# Antibody Fv mutations against the ATP synthase epsilon chain: supplementary note

## Target and starting design

The target is the epsilon chain of ATP synthase from Rhodobacterales, a subunit of the enzyme's rotary central stalk. The binder is an antibody Fv, numbered sequentially along each chain.

Target sequence: MADTMQFDLVSPERSLHSAQVTRVQLHGEEGEMTVMPNHVPTLTLLRPGFMTVHEGGEVHDYVVTGGFAEIGPDGLTVLAEQASLRADVTTDWIERVIDAAEKAALDAPADIHITMNQRVNHARFLAQQLGITPNI

Starting design: VH: EVQLVQSGAEVKKPGESLKISCKGSGYGSAFLLIGWVRQMPGKGLEWMGIIFPQFLIIRYSPSFQGQVTISADKSISTAYLQWSSLKASDTAMYYCARIRLLKFLRIFWGQGTLVTVSS VL: DIVMTQSPDSLAVSLGERATINCKSSQSLYNSDRGENYLAWYQQKPGQPPKLLIYWASTRKSGVPDRFSGSGSGTDFTLTISSLQAEDVAVYYCQQLYLIQWTFGQGTKVEIK

The predicted pose of the binder on its target:
């Protein structure tokens, strides 16, 4: 039927999803993009946001707090800092994401302080996109 | 093809600091996922930690947390392993290794850096 | 962390005889979505970095002699050298890649009897 490609979603601790998929929509550093089979080789940083995976007529929505993607003709691997199915995201989950980002920023060396604060801001913006008002 | 080139062998005394390097080149080197592995003389391979330079994420093995510092300079595709105060027990071969995500069972090893710490 | 346990710690085998090395993981390395076990075998000779022999538990890397084979699934894996040659004297390691935090077995030294 439709051409498929290998999709892998991993975090530093574990594999989160692995499947044959028809396309993946994600937020690359240059904007939103759609990855389909036979995509040119691309390495890109992912912005915090949604990632939509089309698998055999089903659509799976993921929330990704950050990551990068290695894209090639045969497929796509996303390494996410943290990721969850949208349906599984709770206020507690997003609060833990924000808390982790804030703790990392507090502990960060001065030369990366701006970058770490941007990660906190991105996590709070993600909460807003999800329609969640965190208590922190 | 990805190549990892490590800095040369080091002979040090206890108490001295040391920073060794692992420079990547080739496709995908700007998005390195670099791990460090220790091998003490006559012993097996020990995972020390992993760095994701683009996100400033570092994951240490519990045995090495607080014992070494892993860092990177992504502008020159280089990862570092650093001690503030070497011990004789730090005498070992240190390998850097890179995973390529599309073929994530393919690990590219550096040639190793021998560190000898003796008085 | 996934603990990888090899047995035996050392093995002496006559030239031309079969060598068998076992590896056990503390949790399953099988990924049902991919249909593969995330287990690799390495050979390491003194002064050299590890050399990949087998990946996906049973797939021999290109250029590795046919006498090397891997088997097993889930938590129990085996490396077999069907007819030991002099150049096979080395330390062999299993490694899990199921979690990105790589862990290795403690190694098995293979010697000529």
């Amino acid at each position: 039927m439709a051409d498929t490609m290998q999709f892998d979603l991993v975090s530093p601790e574990r594999s989160l999803h692995s499947a044959q998929v028809t396309r993946v929509q994600l937020h690359g550093e240059e904007g939103e993009m759609t990855v389909m089979p036979n995509h040119v080789p691309t390495l890109t940083l992912l912005r915090p946001g949604f990632m939509t995976v089309h698998e055999g007529g089903e659509v799976h929505d993921y929330v990704v707090t950050g990551g990068f993607a290695e894209i090639g003709p045969d497929g796509l691997t996303v390494l996410a800092e943290q990721a969850s199915l949208r349906a599984d995201v709770t206020t507690d989950w997003i609060e833990r994401v924000i808390d982790a980002a804030e703790k990392a920023a507090l502990d960060a060396p001065a030369d990366i302080h701006i970058t770490m604060n941007q990660r906190v801001n991105h996590a709070r913006f993600l909460a807003q996109q999800l329609g969640i008002t965190p208590n922190i | 093809e990805v190549q990892l080139v490590q800095s040369g062998a080091e002979v040090k005394k206890p108490g001295e600091s040391l920073k060794i390097s692992c420079k990547g080149s080739g496709y995908g080197s700007a998005f390195l996922l670099i791990g460090w592995v220790r091998q003490m003389p006559g012993k097996g391979l020990e995972w020390m930690g992993i760095i994701f330079p683009q996100f400033l994420i570092i994951r240490y093995s519990p045995s090495f947390q607080g014992q070494v510092t892993i860092s990177a300079d992504k502008s020159i595709s280089t990862a570092y392993l650093q001690w503030s105060s070497l011990k004789a027990s730090d005498t070992a071969m240190y390998y850097c290794a890179r995973i390529r995500l599309l073929k994530f069972l393919r690990i590219f090893w550096g040639q190793g850096t021998l560190v000898t710490v003796s008085s | 962390d996934i603990v990888m346990t090899q047995s035996p710690d050392s093995l002496a085998v006559s030239l031309g005889e079969r060598a068998t090395i076992n590896c056990k993981s503390s949790q399953s390395l099988y990924n049902s979505d991919r249909g593969e076990n995330y287990l690799a075998w390495y050979q390491q000779k003194p002064g050299q970095p590890p050399k990949l022999l087998i990946y996906w538990a049973s797939t021999r890397k290109s250029g590795v002699p046919d006498r090397f084979s891997g088997s097993g699934s889930g938590t129990d894996f085996t490396l077999t050298i069907s007819s030991l040659q002099a150049e096979d004297v080395a330390v062999y390691y299993c490694q899990q890649l199921y979690l990105i935090q790589w862990t290795f077995g403690q190694g098995t030294k293979v010697e000529i009897k």

Structures and binding changes alike come from computational modelling of the interface; nothing here is measured.

In the starting model, the heavy chain covers a largely greasy strand surface. Its Tyr27 and Phe31 (CDR-H1) meet the target's Leu43, Phe52 and Phe55 (CDR-H2) reach the target's Pro12, Leu45 and Leu79, and Leu101 (CDR-H3) lies against the target's Phe68 and Leu79. Charge pairs frame this patch: heavy-chain Arg59 with the target's Glu13, heavy-chain Arg100 with the target's Glu70, and light-chain Arg34 with the target's Asp8. The light chain also contacts the target's Pro12, Arg14 and Ser18. This design is the first reference.

## Trial 1: heavy-chain Y27N and I57N

In the reference, Tyr27 (CDR-H1) packs against the target's Leu43, and Ile57 (CDR-H2) against the target's Glu81. Taken together, Y27N and I57N are predicted to disfavor binding, and the reference stays. The model offers no trustworthy pose for either asparagine. One plausible reason is that a small, polar side chain covers the target's Leu43 less well than an aromatic ring, but the two effects cannot be separated.

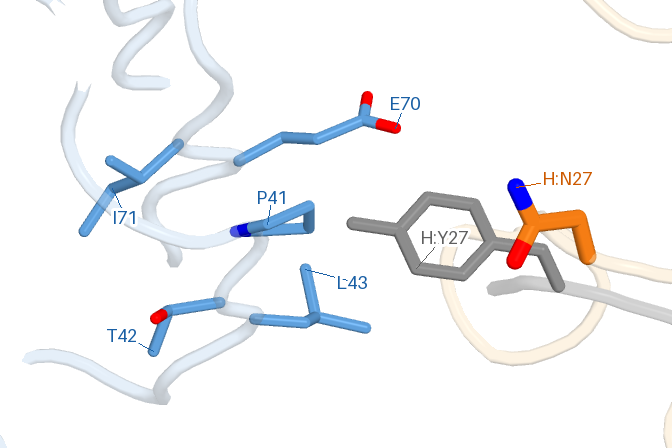
Heavy-chain Y27N, with the old side chain in gray, the new one in orange and the target's Pro41, Thr42, Leu43, Glu70 and Ile71 in blue. Each close-up shows one of several predicted models, with close polar atoms joined by dashes; the text follows the consensus of the predictions, so the two can differ.

## Trial 2: heavy-chain L101I and light-chain D33G

Leu101 (CDR-H3) packs on the target's Phe68, Glu70, Thr77 and Leu79, and its backbone hydrogen-bonds to Glu70 and Thr77. Light-chain Asp33 (CDR-L1) rests on the target's Ser18. When L101I and D33G are applied, predicted binding should persist about unchanged; the reference stays. Neither new residue is placed confidently. Isoleucine is as greasy as leucine and similar in size, which may be why little changes.

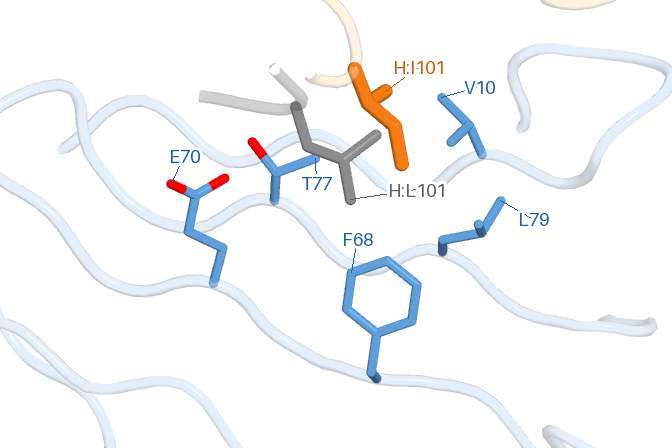
Heavy-chain L101I beside the target's Val10, Phe68, Glu70, Thr77 and Leu79.

## Trial 3: heavy-chain Q54I and light-chain D33G

Gln54 (CDR-H2) packs on the target's Leu45, and light-chain Asp33 again sits on the target's Ser18. The predicted affinity of the Q54I and D33G variant increases greatly, so both mutations are carried forward in a new reference. Ile54 still packs on Leu45, while Gly33 makes only light contact around the target's Gln6 and Ser18. A greasy side chain probably suits Leu45 better than a polar amide. D33G also appears in the neutral trial 2, which hints that Q54I matters more, but no variant isolates it.

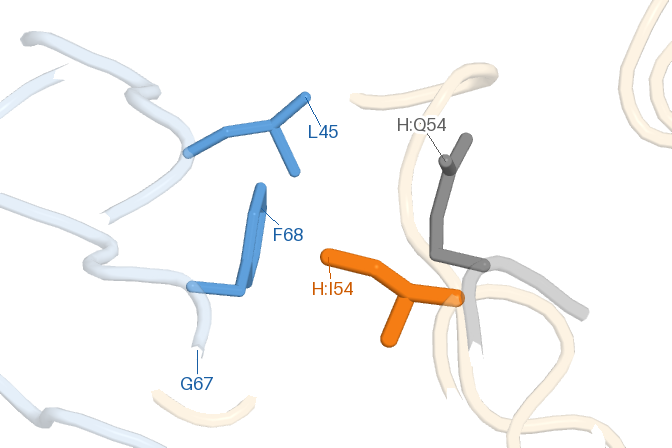
Heavy-chain Q54I near the target's Leu45, Gly67 and Phe68, with the old binder laid onto the new pose.

## Trial 4: heavy-chain I57F and L101K

Ile57 now only grazes the target's Pro12 and Glu81, whereas Leu101 packs on the target's Phe68, Thr77 and Leu79 and keeps its backbone hydrogen bonds to Glu70 and Thr77. Within the binding region, I57F and L101K together are predicted to disfavor binding strongly; the reference stays. Neither replacement has a reliable pose. A charged lysine is likely a poor match for the greasy Phe68 and Leu79, though I57F may share the blame.

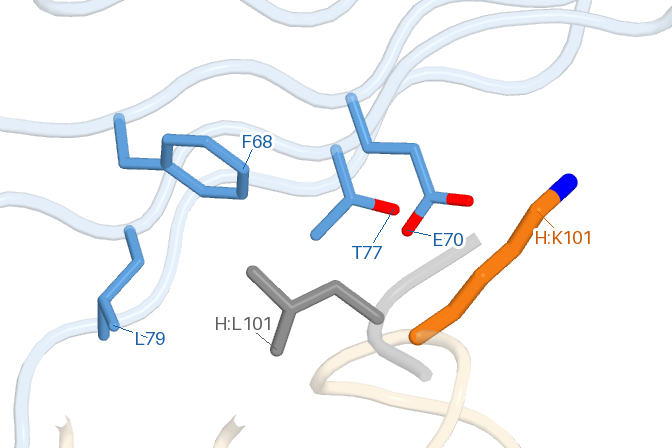
Heavy-chain L101K, laid onto the earlier design's pose, with the target's Phe68, Glu70, Thr77 and Leu79.

## Trial 5: light-chain I100S

Ile100 (CDR-L3) packs on the target's Pro12. Binding to the target is what is examined for the I100S variant, and the predicted result is a clear gain over the reference; I100S is carried forward. Ser100 still packs on Pro12 and adds hydrogen bonds to that residue's backbone, from both its side chain and its own backbone. Nearby, light-chain Tyr98 gains hydrogen bonds to the backbone of the target's Ser11 and Arg14. A small, polar side chain plausibly fits this exposed backbone better than a bulky greasy one.

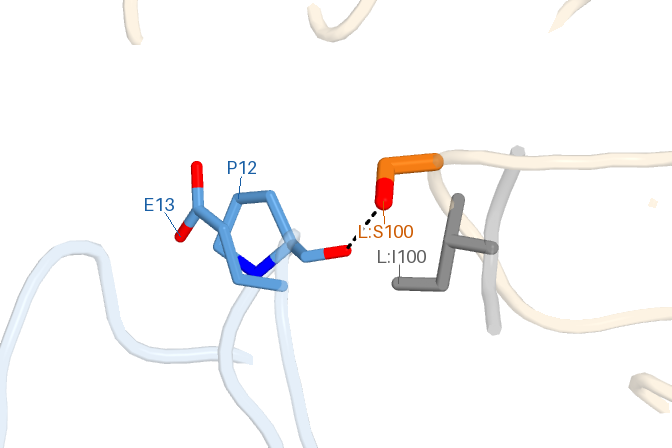
Light-chain I100S at the target's Pro12 and Glu13, with the old binder laid onto the new pose.

## Trial 6: heavy-chain L32R and L102P

Leu32 (CDR-H1) has no steady contact with the target. Leu102 (CDR-H3) packs on the target's Glu70, Ile71 and Leu76, with a backbone hydrogen bond to Glu70. For the variant carrying L32R and L102P, predicted affinity is greatly decreased relative to the reference, which stays. Arg32 forms a salt bridge with Glu70, but Pro102 touches only the target's Thr77, the pose shifts, and neighboring Leu101 loses its contacts with Glu70. Proline's rigidity may disturb the loop; this pair alone cannot assign the loss.

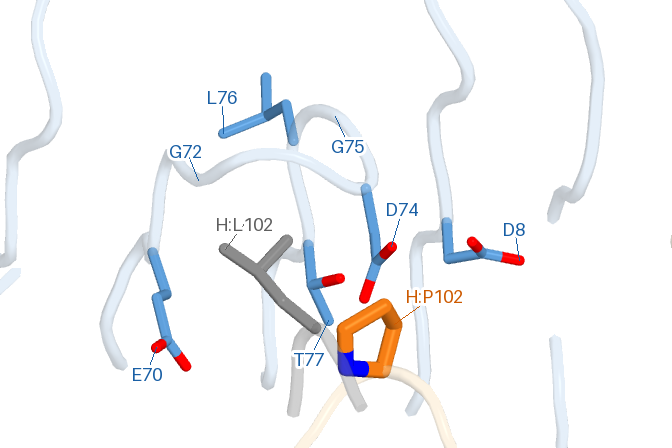
Heavy-chain L102P among the target's Asp8, Glu70, Gly72, Asp74, Gly75, Leu76 and Thr77.

## Trial 7: heavy-chain L101V

Leu101 still packs on the target's Phe68, Glu70, Thr77 and Leu79 and hydrogen-bonds through its backbone to Glu70 and Thr77. Taken on its own, L101V is predicted to disfavor binding strongly, and the reference stays. Val101 keeps only the packing on Thr77 and Leu79, and heavy-chain Leu33 lets go of Leu79. Valine is greasy but smaller than leucine, so it probably fills this spot less well.

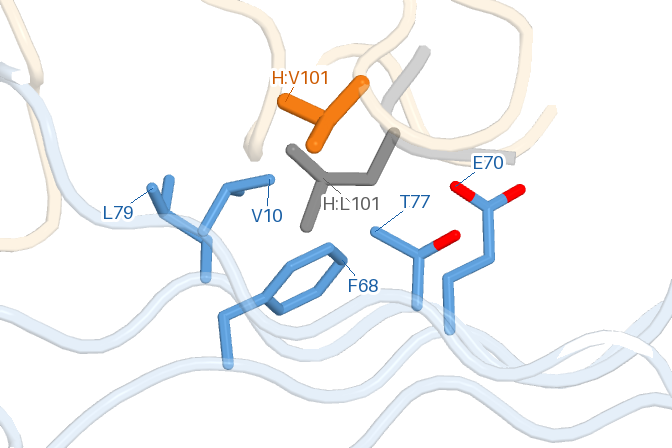
Heavy-chain L101V beside the target's Val10, Phe68, Glu70, Thr77 and Leu79.

## Trial 8: heavy-chain Y27L and light-chain R34P

Tyr27 packs on the target's Pro41 and Leu43, and its side chain hydrogen-bonds to the backbone of Thr42. Light-chain Arg34 (CDR-L1) packs on the target's Gln6 and Asp8 and pairs its charge with Asp8. When Y27L and R34P are applied, binding is expected to weaken; the reference stays. Leu27 loses steady contact, and Pro34 packs on the target's Ser18 instead. Proline cannot replace the lost charge pair, nor leucine the tyrosine's hydrogen bond, and either loss could contribute.

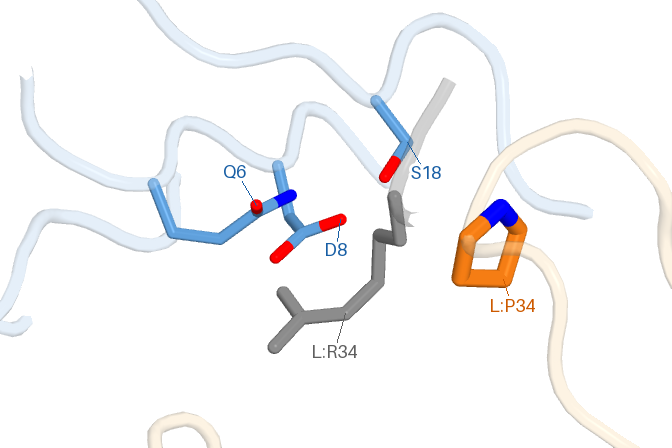
Light-chain R34P near the target's Gln6, Asp8 and Ser18.

## Trial 9: heavy-chain L102P

Here L102P is tested without L32R. Leu102 provides packing on the target's Glu70, Ile71 and Leu76 and a backbone hydrogen bond to Glu70. The L102P variant's predicted affinity decreases greatly, and the reference stays. Pro102 has no dependable pose, but the mutation is harmful in the model by itself, consistent with a rigid residue being unwelcome in this loop.

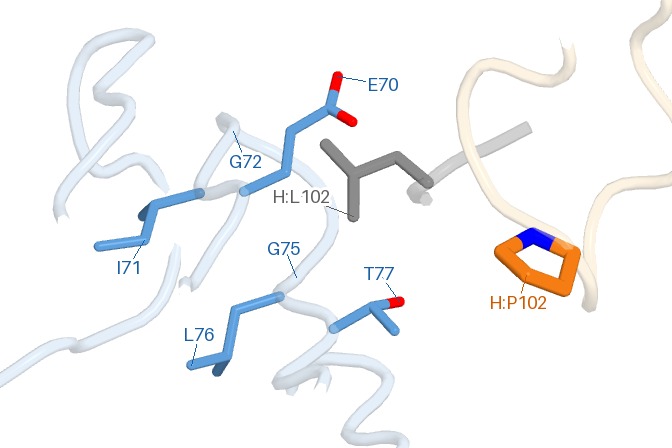
Heavy-chain L102P, laid onto the earlier design's pose, with the target's Glu70, Ile71, Gly72, Gly75, Leu76 and Thr77.

## Trial 10: heavy-chain L56N and light-chain Y98F

Leu56 (CDR-H2) merely brushes the target's Ala104 and Ala108. Light-chain Tyr98 (CDR-L3) packs on the target's Pro12, Glu13, Arg14 and Ser15, and its side chain hydrogen-bonds to the backbone of Ser11, Arg14 and Ser15. Within the binding region, L56N and Y98F together are predicted to have a neutral influence; the reference stays. Asn56 makes no steady contact, while Phe98 keeps the packing, adds Val10 and gives up the hydrogen bonds. Those bonds may therefore count for little, although the paired mutation leaves some doubt.

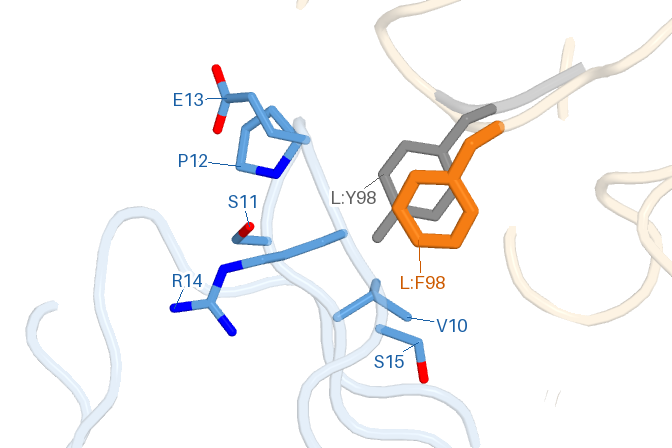
Light-chain Y98F with the target's Val10, Ser11, Pro12, Glu13, Arg14 and Ser15.

## Trial 11: heavy-chain L32R

This trial takes L32R alone, replacing a leucine without steady target contact. Binding to the target is examined for the L32R variant, and the predicted result is a loss relative to the reference, which stays. Arg32 again forms a salt bridge with the target's Glu70, yet heavy-chain Phe31 loses its packing on Leu43. The added charge pair apparently does not repay the disturbance to its greasy neighbor.

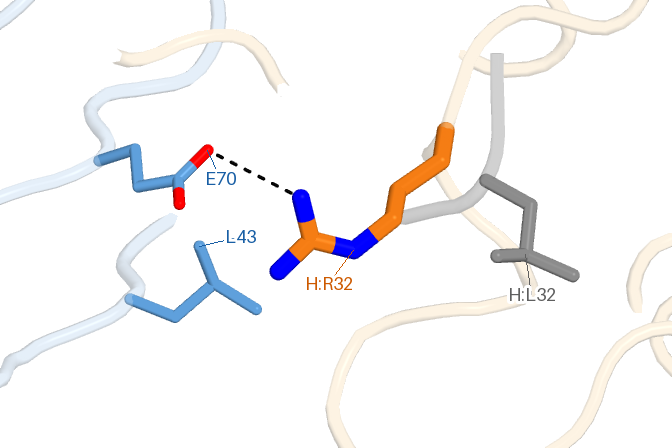
Heavy-chain L32R with the target's Leu43 and Glu70.

## Trial 12: heavy-chain L102K

Leu102 is again the residue replaced, with its packing on the target's Glu70, Ile71 and Leu76 and its backbone hydrogen bond to Glu70. For variant L102K, predicted affinity is about matched to the reference, which stays. Lys102 keeps the backbone bond and the contact with Glu70, loses Ile71 and Leu76, and gains a salt bridge with the target's Asp74. The new charge pair may offset the lost greasy contact.

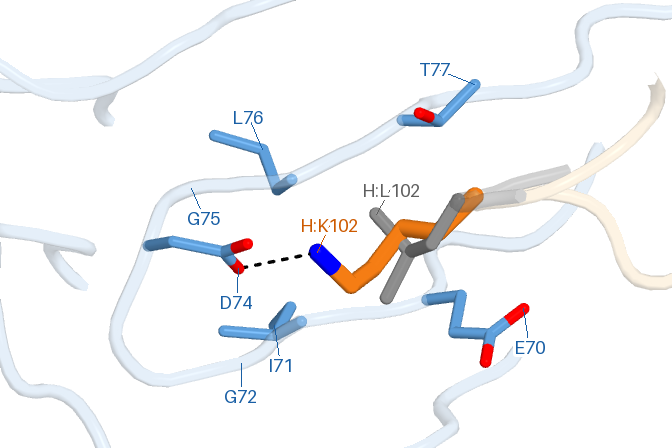
Heavy-chain L102K among the target's Glu70, Ile71, Gly72, Asp74, Gly75, Leu76 and Thr77.

## Trial 13: heavy-chain F52Y

Phe52 (CDR-H2) packs on the target's Pro12 and Leu79. Taken on its own, F52Y is predicted to disfavor binding strongly, and the reference stays. Tyr52 keeps both contacts, but heavy-chain Leu33, Ile54 and Phe55 lose packing on Leu79, Gly67 and Pro12 respectively. The added polar hydroxyl may sit poorly in these greasy surroundings; the contacts at position 52 itself do not explain the drop.

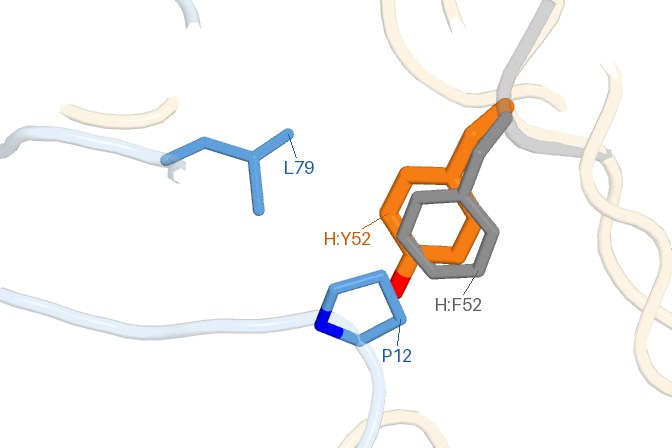
Heavy-chain F52Y against the target's Pro12 and Leu79.

## Trial 14: light-chain R34K

Arg34 packs on the target's Gln6 and Asp8 and forms a salt bridge with Asp8. When R34K is applied, predicted binding should persist about unchanged; the reference stays. Lys34 retains the salt bridge without the packing. Keeping the positive charge is probably what matters most here.

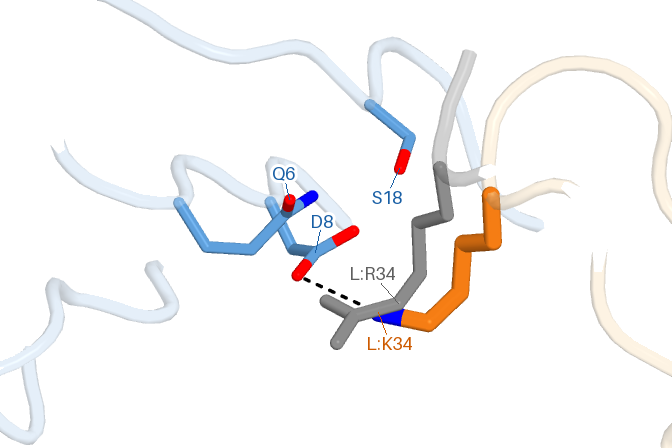
Light-chain R34K near the target's Gln6, Asp8 and Ser18.

## Trial 15: light-chain Y98H

Tyr98 offers the same packing and side-chain hydrogen bonds along the target's Ser11 to Ser15 as in trial 10. The Y98H variant's predicted affinity is roughly maintained, and the reference stays. His98 has no steady contact, and light-chain Ser100 loses its backbone-to-backbone hydrogen bond with Pro12. The contacts do not explain why so much can go at so little predicted cost.

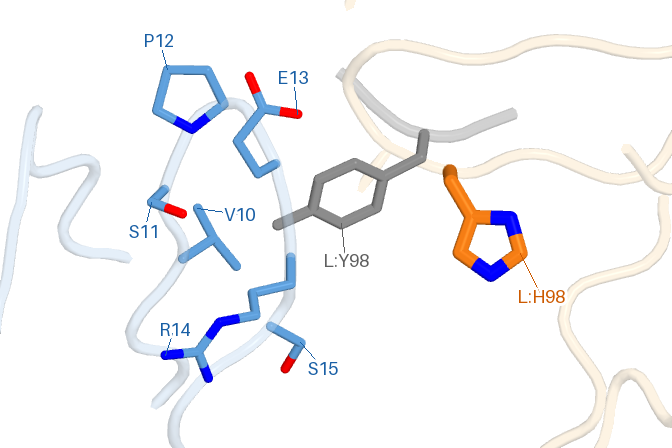
Light-chain Y98H with the target's Val10, Ser11, Pro12, Glu13, Arg14 and Ser15.

## Trial 16: heavy-chain R100K

Arg100 (CDR-H3) packs on the target's Glu70 and forms a salt bridge with it. Within the binding region, R100K is predicted to have a roughly neutral influence on binding, and the reference stays. Lys100 only skims Glu70. Since it keeps the positive charge, some attraction may remain without a settled salt bridge.

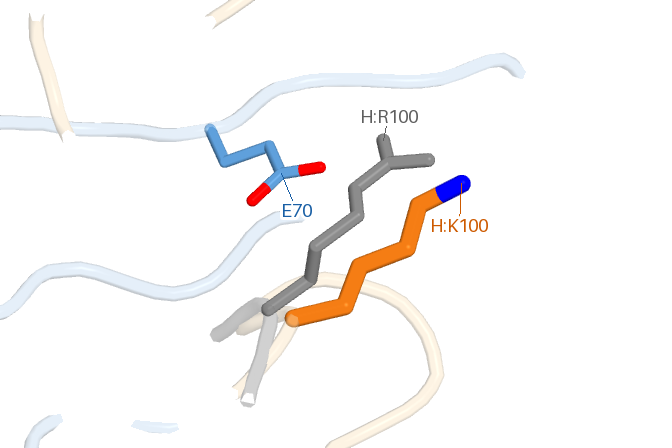
Heavy-chain R100K at the target's Glu70.

## Final design

The best design overall is the reference set in trial 5, which carries heavy-chain Q54I with light-chain D33G and I100S. It is predicted to bind far better than the starting design, and its modelled interface is held with moderate confidence.

Final design: VH: EVQLVQSGAEVKKPGESLKISCKGSGYGSAFLLIGWVRQMPGKGLEWMGIIFPIFLIIRYSPSFQGQVTISADKSISTAYLQWSSLKASDTAMYYCARIRLLKFLRIFWGQGTLVTVSS VL: DIVMTQSPDSLAVSLGERATINCKSSQSLYNSGRGENYLAWYQQKPGQPPKLLIYWASTRKSGVPDRFSGSGSGTDFTLTISSLQAEDVAVYYCQQLYLSQWTFGQGTKVEIK

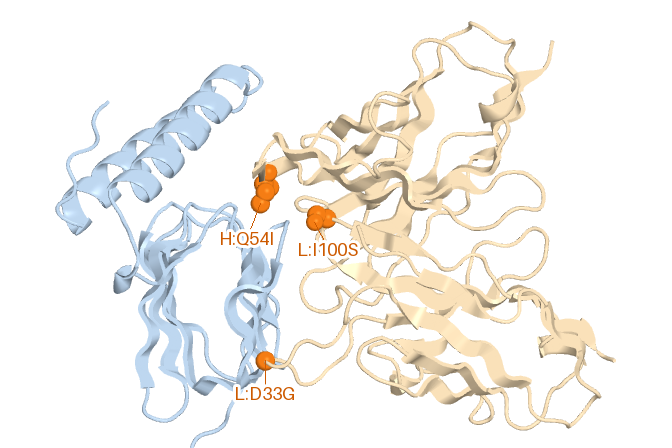
The whole final complex, with the target in pale blue, the binder in pale orange and the side chains that differ from the start as orange spheres.

## What this target wants from a binder

The predictions favor a snug, greasy heavy-chain surface over the target's Leu43, Leu45, Phe68 and Leu79. Position 101 calls for leucine: valine falls far short, lysine fails alongside I57F, and isoleucine is tolerated alongside D33G. Position 52 favors phenylalanine over tyrosine, and position 54 appears to favor isoleucine, though its gain came with D33G. Tyrosine at 27 and isoleucine at 57 look worth keeping, but their replacements were tested only in pairs.

Around this patch, charge is useful where it matches the target. Light-chain position 34 accepts arginine or lysine facing Asp8, and heavy-chain position 100 accepts either near Glu70. Position 102 tolerates leucine or lysine but not proline. Light-chain position 100 favors a small, polar serine at the backbone of Pro12, while light-chain position 98 seems permissive.

What the predictions advise against is proline in the CDR-H3 tip, trimming or charging the greasy center, and adding a salt bridge at the expense of neighboring packing, as arginine at heavy-chain position 32 does.